# Mutating a minibinder against a halobacterial output domain

The surface this binder covers combines a strand with backbone available for hydrogen bonding, a hydrophobic patch shared between that strand and a helix, and scattered acidic side chains. It belongs to a halobacterial output domain-containing protein from Halobacteriales.

Target sequence: MSEVIRKHDFRSDSLLSPAEAVCTTIAEALADAEGVSPLDIDPLYESVDVDALGRFLDTVDPDDDVSVAFTHGEWAVTVHADGRVVVDGT

Starting binder, 91 residues: GPVPRRTYRVRVRARAKGGKKGKIKIKVTLSDDEDDDDDEEVLVEFELNLKPSRFGTLSITYSITTDKEDAKVRVEVEKDNDDVEVEEVEV

Predicted complex (target, then binder):
């Protein structure tokens, strides 16, 4: 029970910047994994440049097999170009 | 037929030693083996932030369509201080 798959379409909200959309989705996935509010998740900038992540994902084709994985606390976070966020325990 | 799709997997593992934060900048480029000076294409530049004495990992899987059969992917890693240790770079 160490894997959480949270799928939100961080590409569907034209009002959020790419960084805001991906950051929100990651925080929600981590909160689901930990059983807490997204507001209780440690800031993602402690682990990854969220602006760079958002820009990169915005430039790639969502249908390409592109993903970025990084660690945040005890979790392995994988963000896929198609909008999926996977959280797995380390 | 269609131009082949190549998948590149870049993995970087690093940690900040010495009790202060670390940062690494990772630059991934695609180059033609035949002429590898001015033909480089930057695929991504990305930063990984490291808490003191913690490991951080970055994995990027990237698929591109290229007609360059001998294309090379290069990974350059730049550290913000000498106490950052890069332990693994895989392409």
């Amino acid at each position: 029970m160490s894997e959480v798959i949270r799928k939100h379409d961080f590409r569907s909200d034209s009002l959020l910047s790419p960084a805001e959309a991906v950051c929100t989705t990651i925080a929600e996935a981590l909160a689901d994994a930990e059983g807490v509010s997204p507001l209780d998740i440690d800031p993602l900038y402690e682990s990854v440049d969220v602006d760079a992540l958002g820009r990169f994902l915005d430039t790639v084709d969502p249908d390409d097999d592109v993903s970025v994985a990084f660690t945040h606390g005890e979790w392995a976070v994988t963000v896929h170009a198609d909008g999926r966020v996977v959280v797995d325990g380390t | 037929g269609p131009v082949p799709r190549r998948t590149y997997r870049v993995r970087v593992r690093a940690r900040a030693k010495g009790g202060k934060k670390g940062k690494i900048k990772i630059k991934v480029t695609l180059s033609d083996d035949e002429d590898d000076d001015d033909d480089e294409e930057v695929l991504v530049e990305f930063e990984l932030n490291l808490k003191p004495s913690r490991f951080g990992t970055l994995s990027i899987t990237y698929s591109i369509t290229t007609d360059k059969e001998d294309a090379k992917v290069r990974v350059e890693v730049e550290k913000d201080n000498d106490d950052v240790e890069v332990e693994e770079v895989e392409v």

All structures and mutation effects here come from computational prediction, not from measurement.

At the start, the binder's third and fourth strands pair with the target's backbone, while its Val44, Phe46 and Tyr62 cover hydrophobic residues. Binder Arg5 and Lys51 form salt bridges with target Asp64 and Glu46, respectively. Each trial mutates the incumbent, meaning the best design so far, and is compared with it.

## Trial 1: F46M, L58N, T61F

Problem: Is the effect of F46M, L58N and T61F on predicted affinity enhancing, neutral or detrimental?

Solution: Detrimental. In the incumbent, binder Phe46 rests against target Val48, Ala52, Leu53 and Val68, and binder Thr61 pairs with the backbone of target Ser67. The variant cannot be placed reliably, and no single mutation can be blamed.

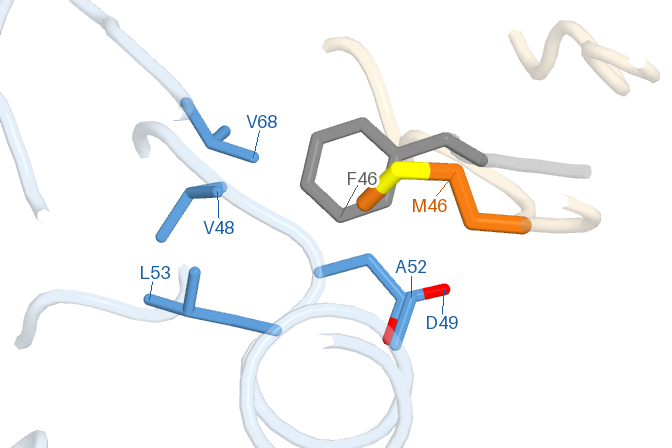
F46M near target Val48, Ala52, Leu53 and Val68, with the old side chain gray, the new one orange and target residues blue. These views use one predicted model apiece and draw its polar contacts as dashes; only those that persist from model to model count as bonds in the text.

## Trial 2: R5Y, S63Y

Problem: How do R5Y and S63Y alter the modelled interaction?

Solution: It is diminished. Tyrosine lacks the charge that binder Arg5, on the first strand, offers target Asp64, while binder Ser63 only grazes the target to begin with. Losing the salt bridge may matter, but the variant's position is too uncertain to tell.

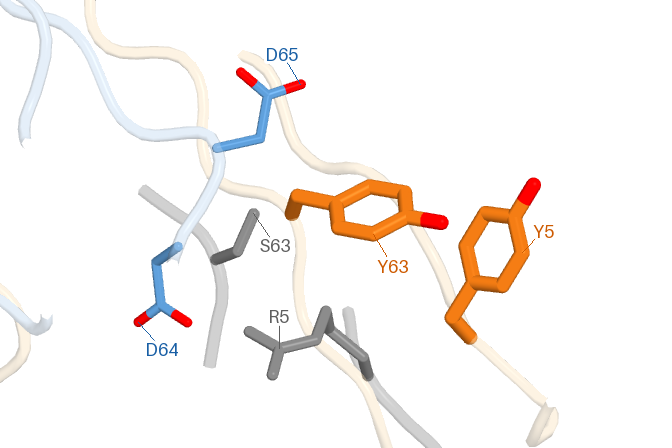
S63Y and R5Y beside target Asp64 and Asp65.

## Trial 3: V44P, T61N, V84I

Problem: Are V44P, T61N and V84I likely to reinforce the interaction?

Solution: No, they are predicted to undermine it. Binder Val44 lies against target Phe56, whereas binder Val84 has no lasting target contact. Proline lacks a backbone amide hydrogen and may disrupt the third strand, though no dependable complex emerges to support this.

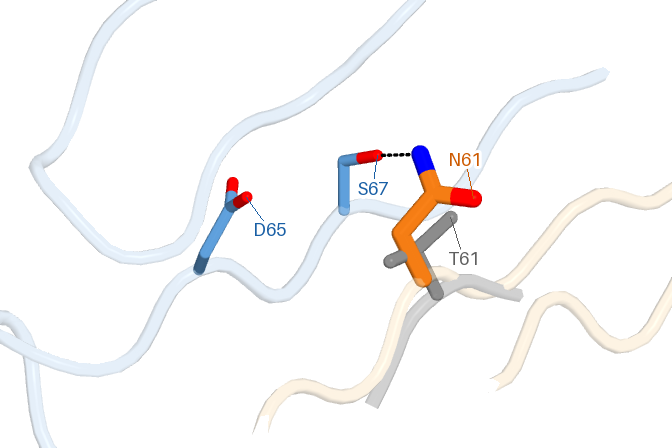
T61N with target Asp65 and Ser67.

## Trial 4: L58Q

Problem: Does L58Q leave predicted binding unchanged?

Solution: No, it goes down. Binder Leu58, on the fourth strand, only brushes target Val68 and Ala69, yet glutamine leaves the binder without a convincing placement. Such light contacts do not explain the loss.

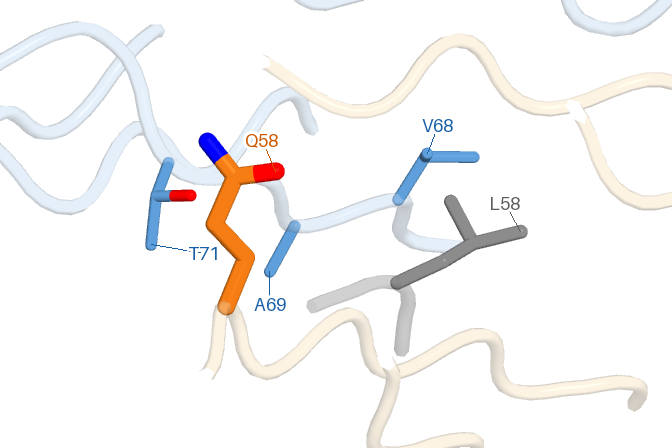
L58Q, overlaid on the earlier design's pose, with target Val68, Ala69 and Thr71.

## Trial 5: N49K, F55A, T61N

Problem: Before N49K, F55A and T61N go on the order sheet, are they expected to hurt binding?

Solution: No, they are predicted to help, and all three enter the incumbent. Binder Lys49 keeps the hydrogen bonds to the backbone of target Tyr45 and Ser47, and its longer side chain now lies along target Glu46 and Ser47. Binder Asn61 adds hydrogen bonding to target Asp65, while F55A removes a faint contact with target Thr71. Lysine plausibly suits this acidic surface, but its contribution is not isolated.

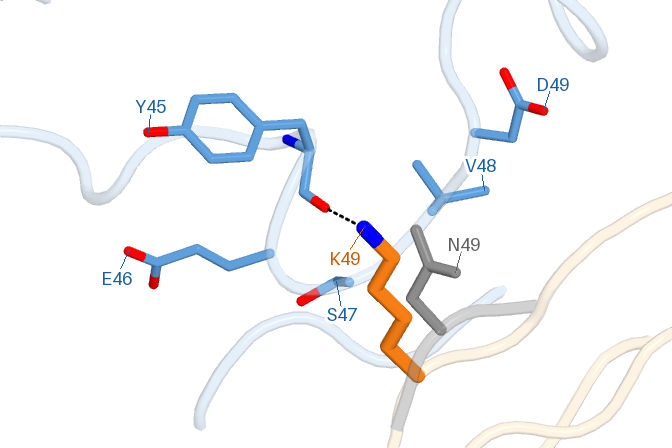
N49K alongside target Tyr45 through Asp49.

## Trial 6: T57L, L58Y, S59M

Problem: T57L, L58Y and S59M would impair recognition of the target. True?

Solution: True, predicted recognition is greatly impaired. This part of the binder's fourth strand runs beside target Val68 through Thr71, with binder Ser59 bonded to the backbone of target Ala69. Three larger side chains may disturb the pairing, although the variant's geometry is unresolved.

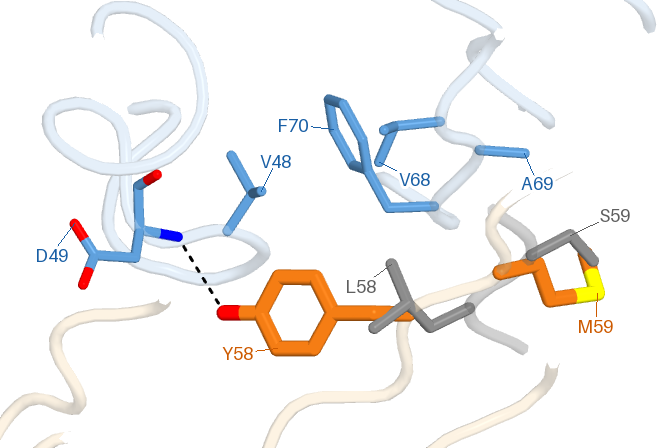
L58Y and S59M near target Val48, Asp49 and Val68 through Phe70.

## Trial 7: Y62S

Problem: Is Y62S enhancing, neutral or detrimental for computed affinity?

Solution: Enhancing, and it is carried forward. On the binder's fourth strand, Tyr62 contacts target Phe56 and Val66; serine retains only Val66. Elsewhere, binder Thr57 gains a backbone hydrogen bond with target Thr71, and binder Lys51 loses its salt bridge to target Glu46. The smaller side chain may let the strands settle together better.

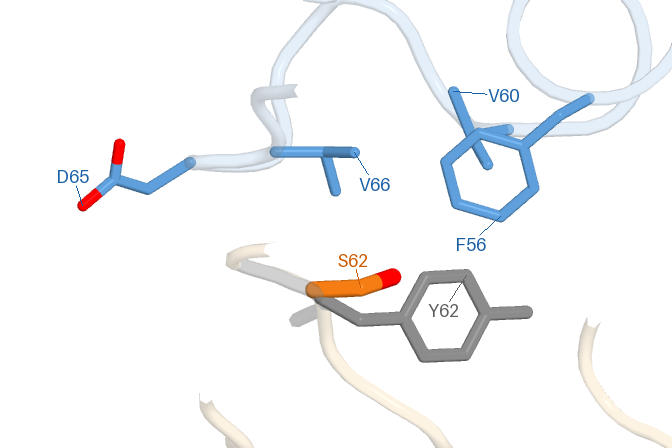
Y62S with target Phe56, Val60, Asp65 and Val66.

## Trial 8: E47D, L48E, T57Q

Problem: What do E47D, L48E and T57Q do to the predicted interaction?

Solution: They diminish it sharply. Binder Glu47 already sits near the like charge of target Asp49; E47D keeps that charge and L48E adds another. T57Q alters the residue paired with target Thr71. Repulsion or disturbed pairing could contribute, but there is no trustworthy arrangement to inspect.

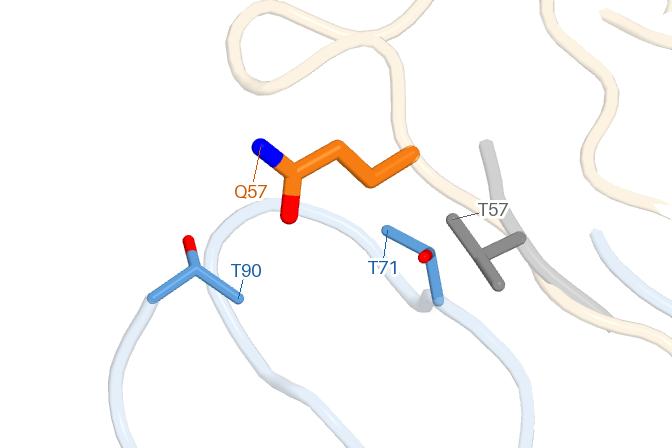
T57Q, superimposed on the earlier design's pose, with target Thr71 and Thr90.

## Trial 9: K51M, T57D, L58M

Problem: Is the interaction likely to be reinforced by K51M, T57D and L58M?

Solution: No, it is predicted to be badly undermined. Replacing the binder's loop residue Lys51 removes a salt bridge to target Asp42, and binder Asp57 loses threonine's hydrogen bonding with target Thr71. Binder Met58 does settle against target Val68, apparently without making up for those losses.

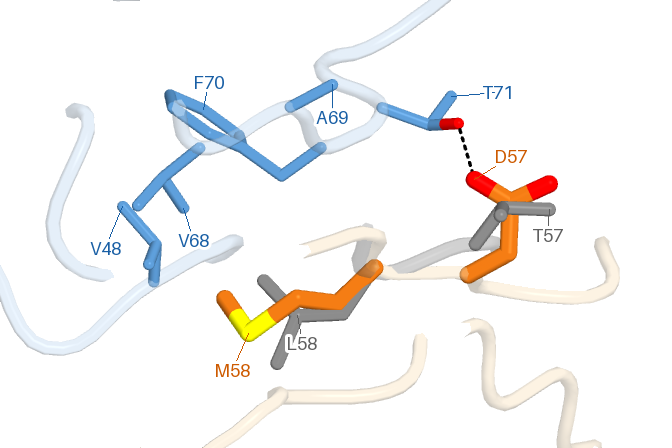
T57D and L58M beside target Val48 and Val68 through Thr71.

## Trial 10: R5Y, L43V

Problem: Do R5Y and L43V leave binding unchanged?

Solution: No, predicted binding falls steeply. Binder Tyr5 gives up arginine's salt bridge to target Asp64, and binder Val43 merely skims target Phe56. The fall comes even though binder Lys51 regains its bridge to target Glu46. Both trials containing R5Y lose, suggesting that arginine matters, though neither tests it alone.

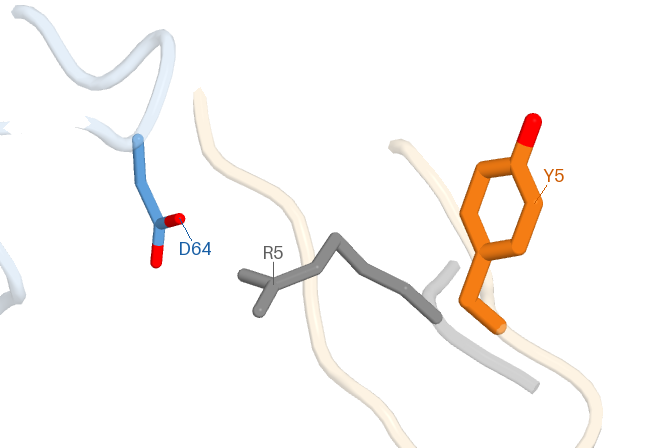
R5Y with target Asp64.

## Trial 11: F46L, E47T

Problem: Before ordering F46L and E47T, should one expect binding to suffer?

Solution: No, modelled binding improves, and both join the incumbent. Binder Leu46 keeps contact with target Ala52, Leu53 and Val68, though not Phe56. Binder Thr47 removes the negative charge beside target Asp49 and forms a backbone hydrogen bond with it. Binder Lys51 also recovers its bridge to target Glu46. Relief of repulsion is a plausible cause, but the mutations are only tested together.

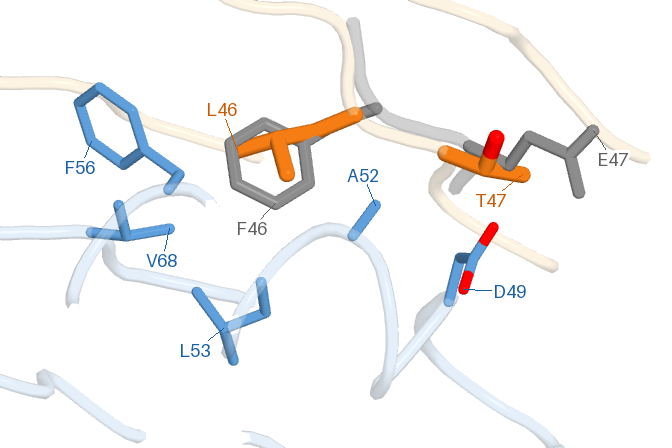
F46L and E47T among target Asp49, Ala52, Leu53, Phe56 and Val68.

## Trial 12: T65Y

Problem: T65Y would impair recognition. True?

Solution: Not true; predicted recognition stays about steady, and the incumbent remains. Binder Thr65, on the fourth strand, has no stable target contact. Tyrosine reaches target Asp64 with a hydrogen bond, and binder Arg5 gains one to that residue's backbone. These additions bring no clear benefit, perhaps because exposed polar groups bond about as well with water.

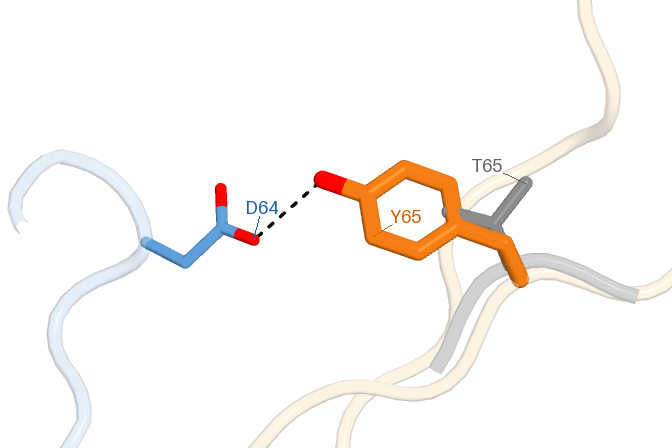
T65Y next to target Asp64.

## Trial 13: G1S, S63P

Problem: Are G1S and S63P enhancing, neutral or detrimental for predicted affinity?

Solution: Roughly neutral, so neither is kept. The binder's first residue makes no lasting contact either way. Binder Pro63 fits more closely than serine against target Asp64 and Val66, but binder Asn61 loses a hydrogen bond to target Ser67. The changes may cancel.

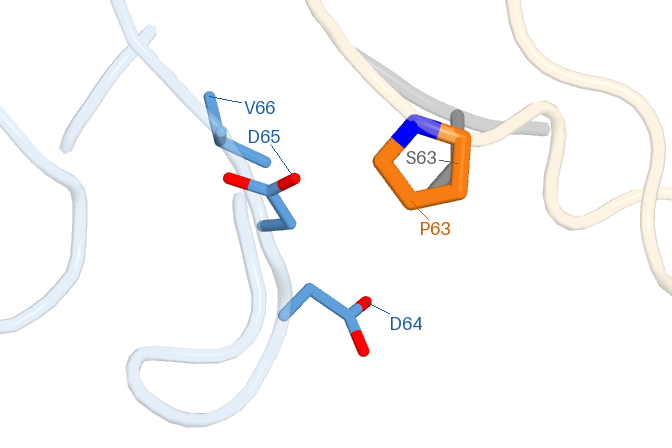
S63P with target Asp64, Asp65 and Val66.

## Trial 14: V44N, K49H, S59Y

Problem: How do V44N, K49H and S59Y change the computed interaction?

Solution: It is greatly diminished. Binder Asn44 still meets target Phe56, but puts a polar amide against a hydrophobic ring, and binder Ile60 loses its contact with that ring. Binder His49 drops the hydrogen bond to target Tyr45. New contacts, including binder Tyr59 against target Ala69, seem insufficient to compensate.

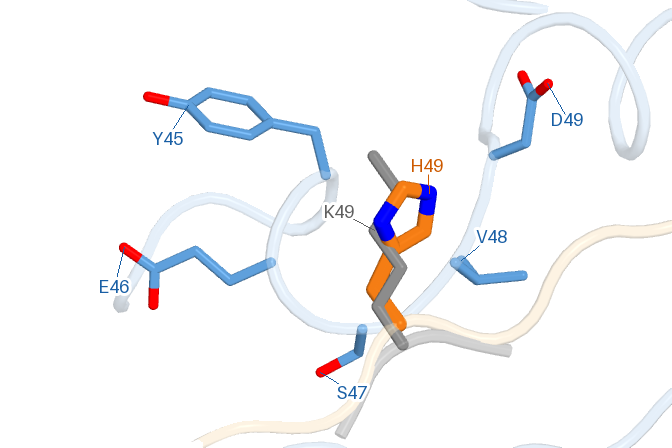
K49H alongside target Tyr45 through Asp49.

## Trial 15: L46P, K49A, N61S

Problem: Before L46P, K49A and N61S are ordered, do they look harmful to binding?

Solution: Yes, predicted binding suffers heavily. Proline may distort the strand where binder Leu46 covers the hydrophobic patch. Alanine lacks lysine's reach along target Glu46, and N61S shortens a residue bonded to target Ser67. These explanations are tentative because the variant has no reliable placement.

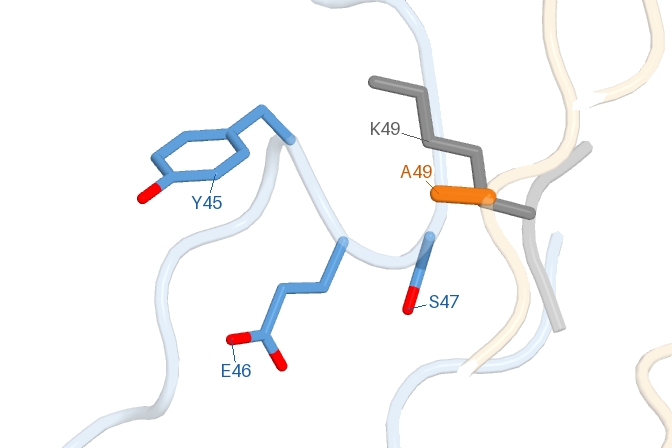
K49A with target Tyr45, Glu46 and Ser47.

## Trial 16: E45D

Problem: Does E45D leave binding unchanged?

Solution: No, expected binding drops a long way. Binder residue 45, on the third strand, only grazes target Ala52 in either form, yet the binder shifts. Its Thr57 now pairs with target Ala69 instead of Thr71, and its Ser59 with target Ser67, suggesting a two-residue slip. Salt bridges to target Asp64 and Asp42 disappear. The local contact does not explain this movement.

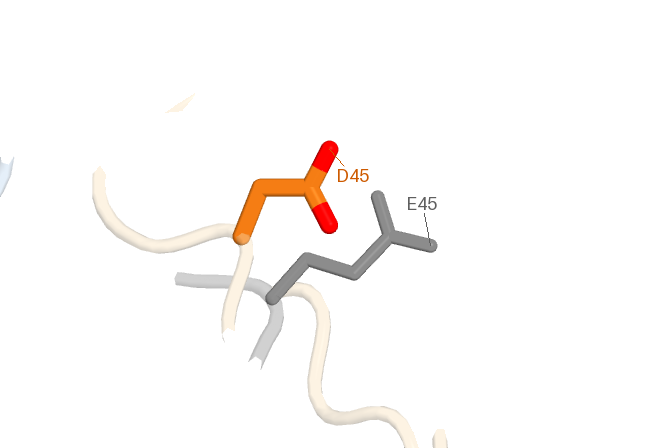
E45D, with no target residue near enough to draw.

## The resulting design

The overall best is the design from trial 11, carrying F46L, E47T, N49K, F55A, T61N and Y62S. It is predicted to bind far better than the start, with a confidently modelled interface.

Final sequence: GPVPRRTYRVRVRARAKGGKKGKIKIKVTLSDDEDDDDDEEVLVELTLKLKPSRAGTLSINSSITTDKEDAKVRVEVEKDNDDVEVEEVEV

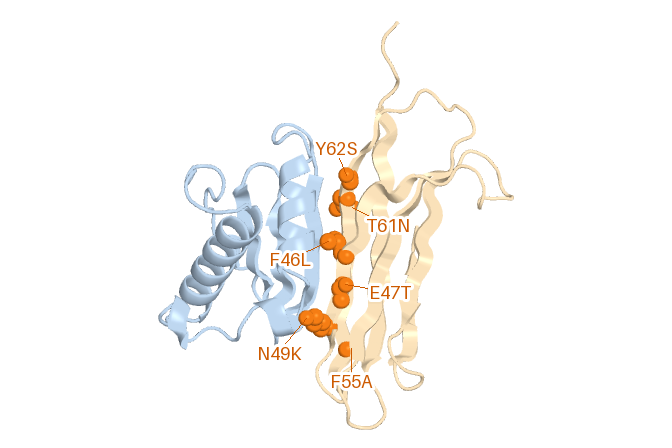
The whole final complex, with the target pale blue, the binder pale orange and side chains that differ from the start as orange spheres.

## What does this target want from a binder?

The predictions favor backbone pairing along two strands. Binder Thr47 and Lys49 pair with target Asp49 and Ser47, while binder Thr57, Ser59 and Asn61 pair with target Thr71, Ala69 and Ser67. Aliphatic side chains at binder positions 44, 46 and 60 cover the hydrophobic patch, and a small serine is preferred to tyrosine at 62.

They also favor designs that accommodate the target's acids: binder Arg5 facing target Asp64, binder Lys51 facing target Asp42 and Glu46, lysine at binder position 49 and an uncharged residue at 47.

On the binder, the predictions argue against proline at 44 or 46, added negative charge at 48 or 57, and bulkier residues at 57 through 59, although that evidence comes from combined mutations. L58Q and E45D each lower predicted binding alone, so even lightly contacting strand residues deserve care.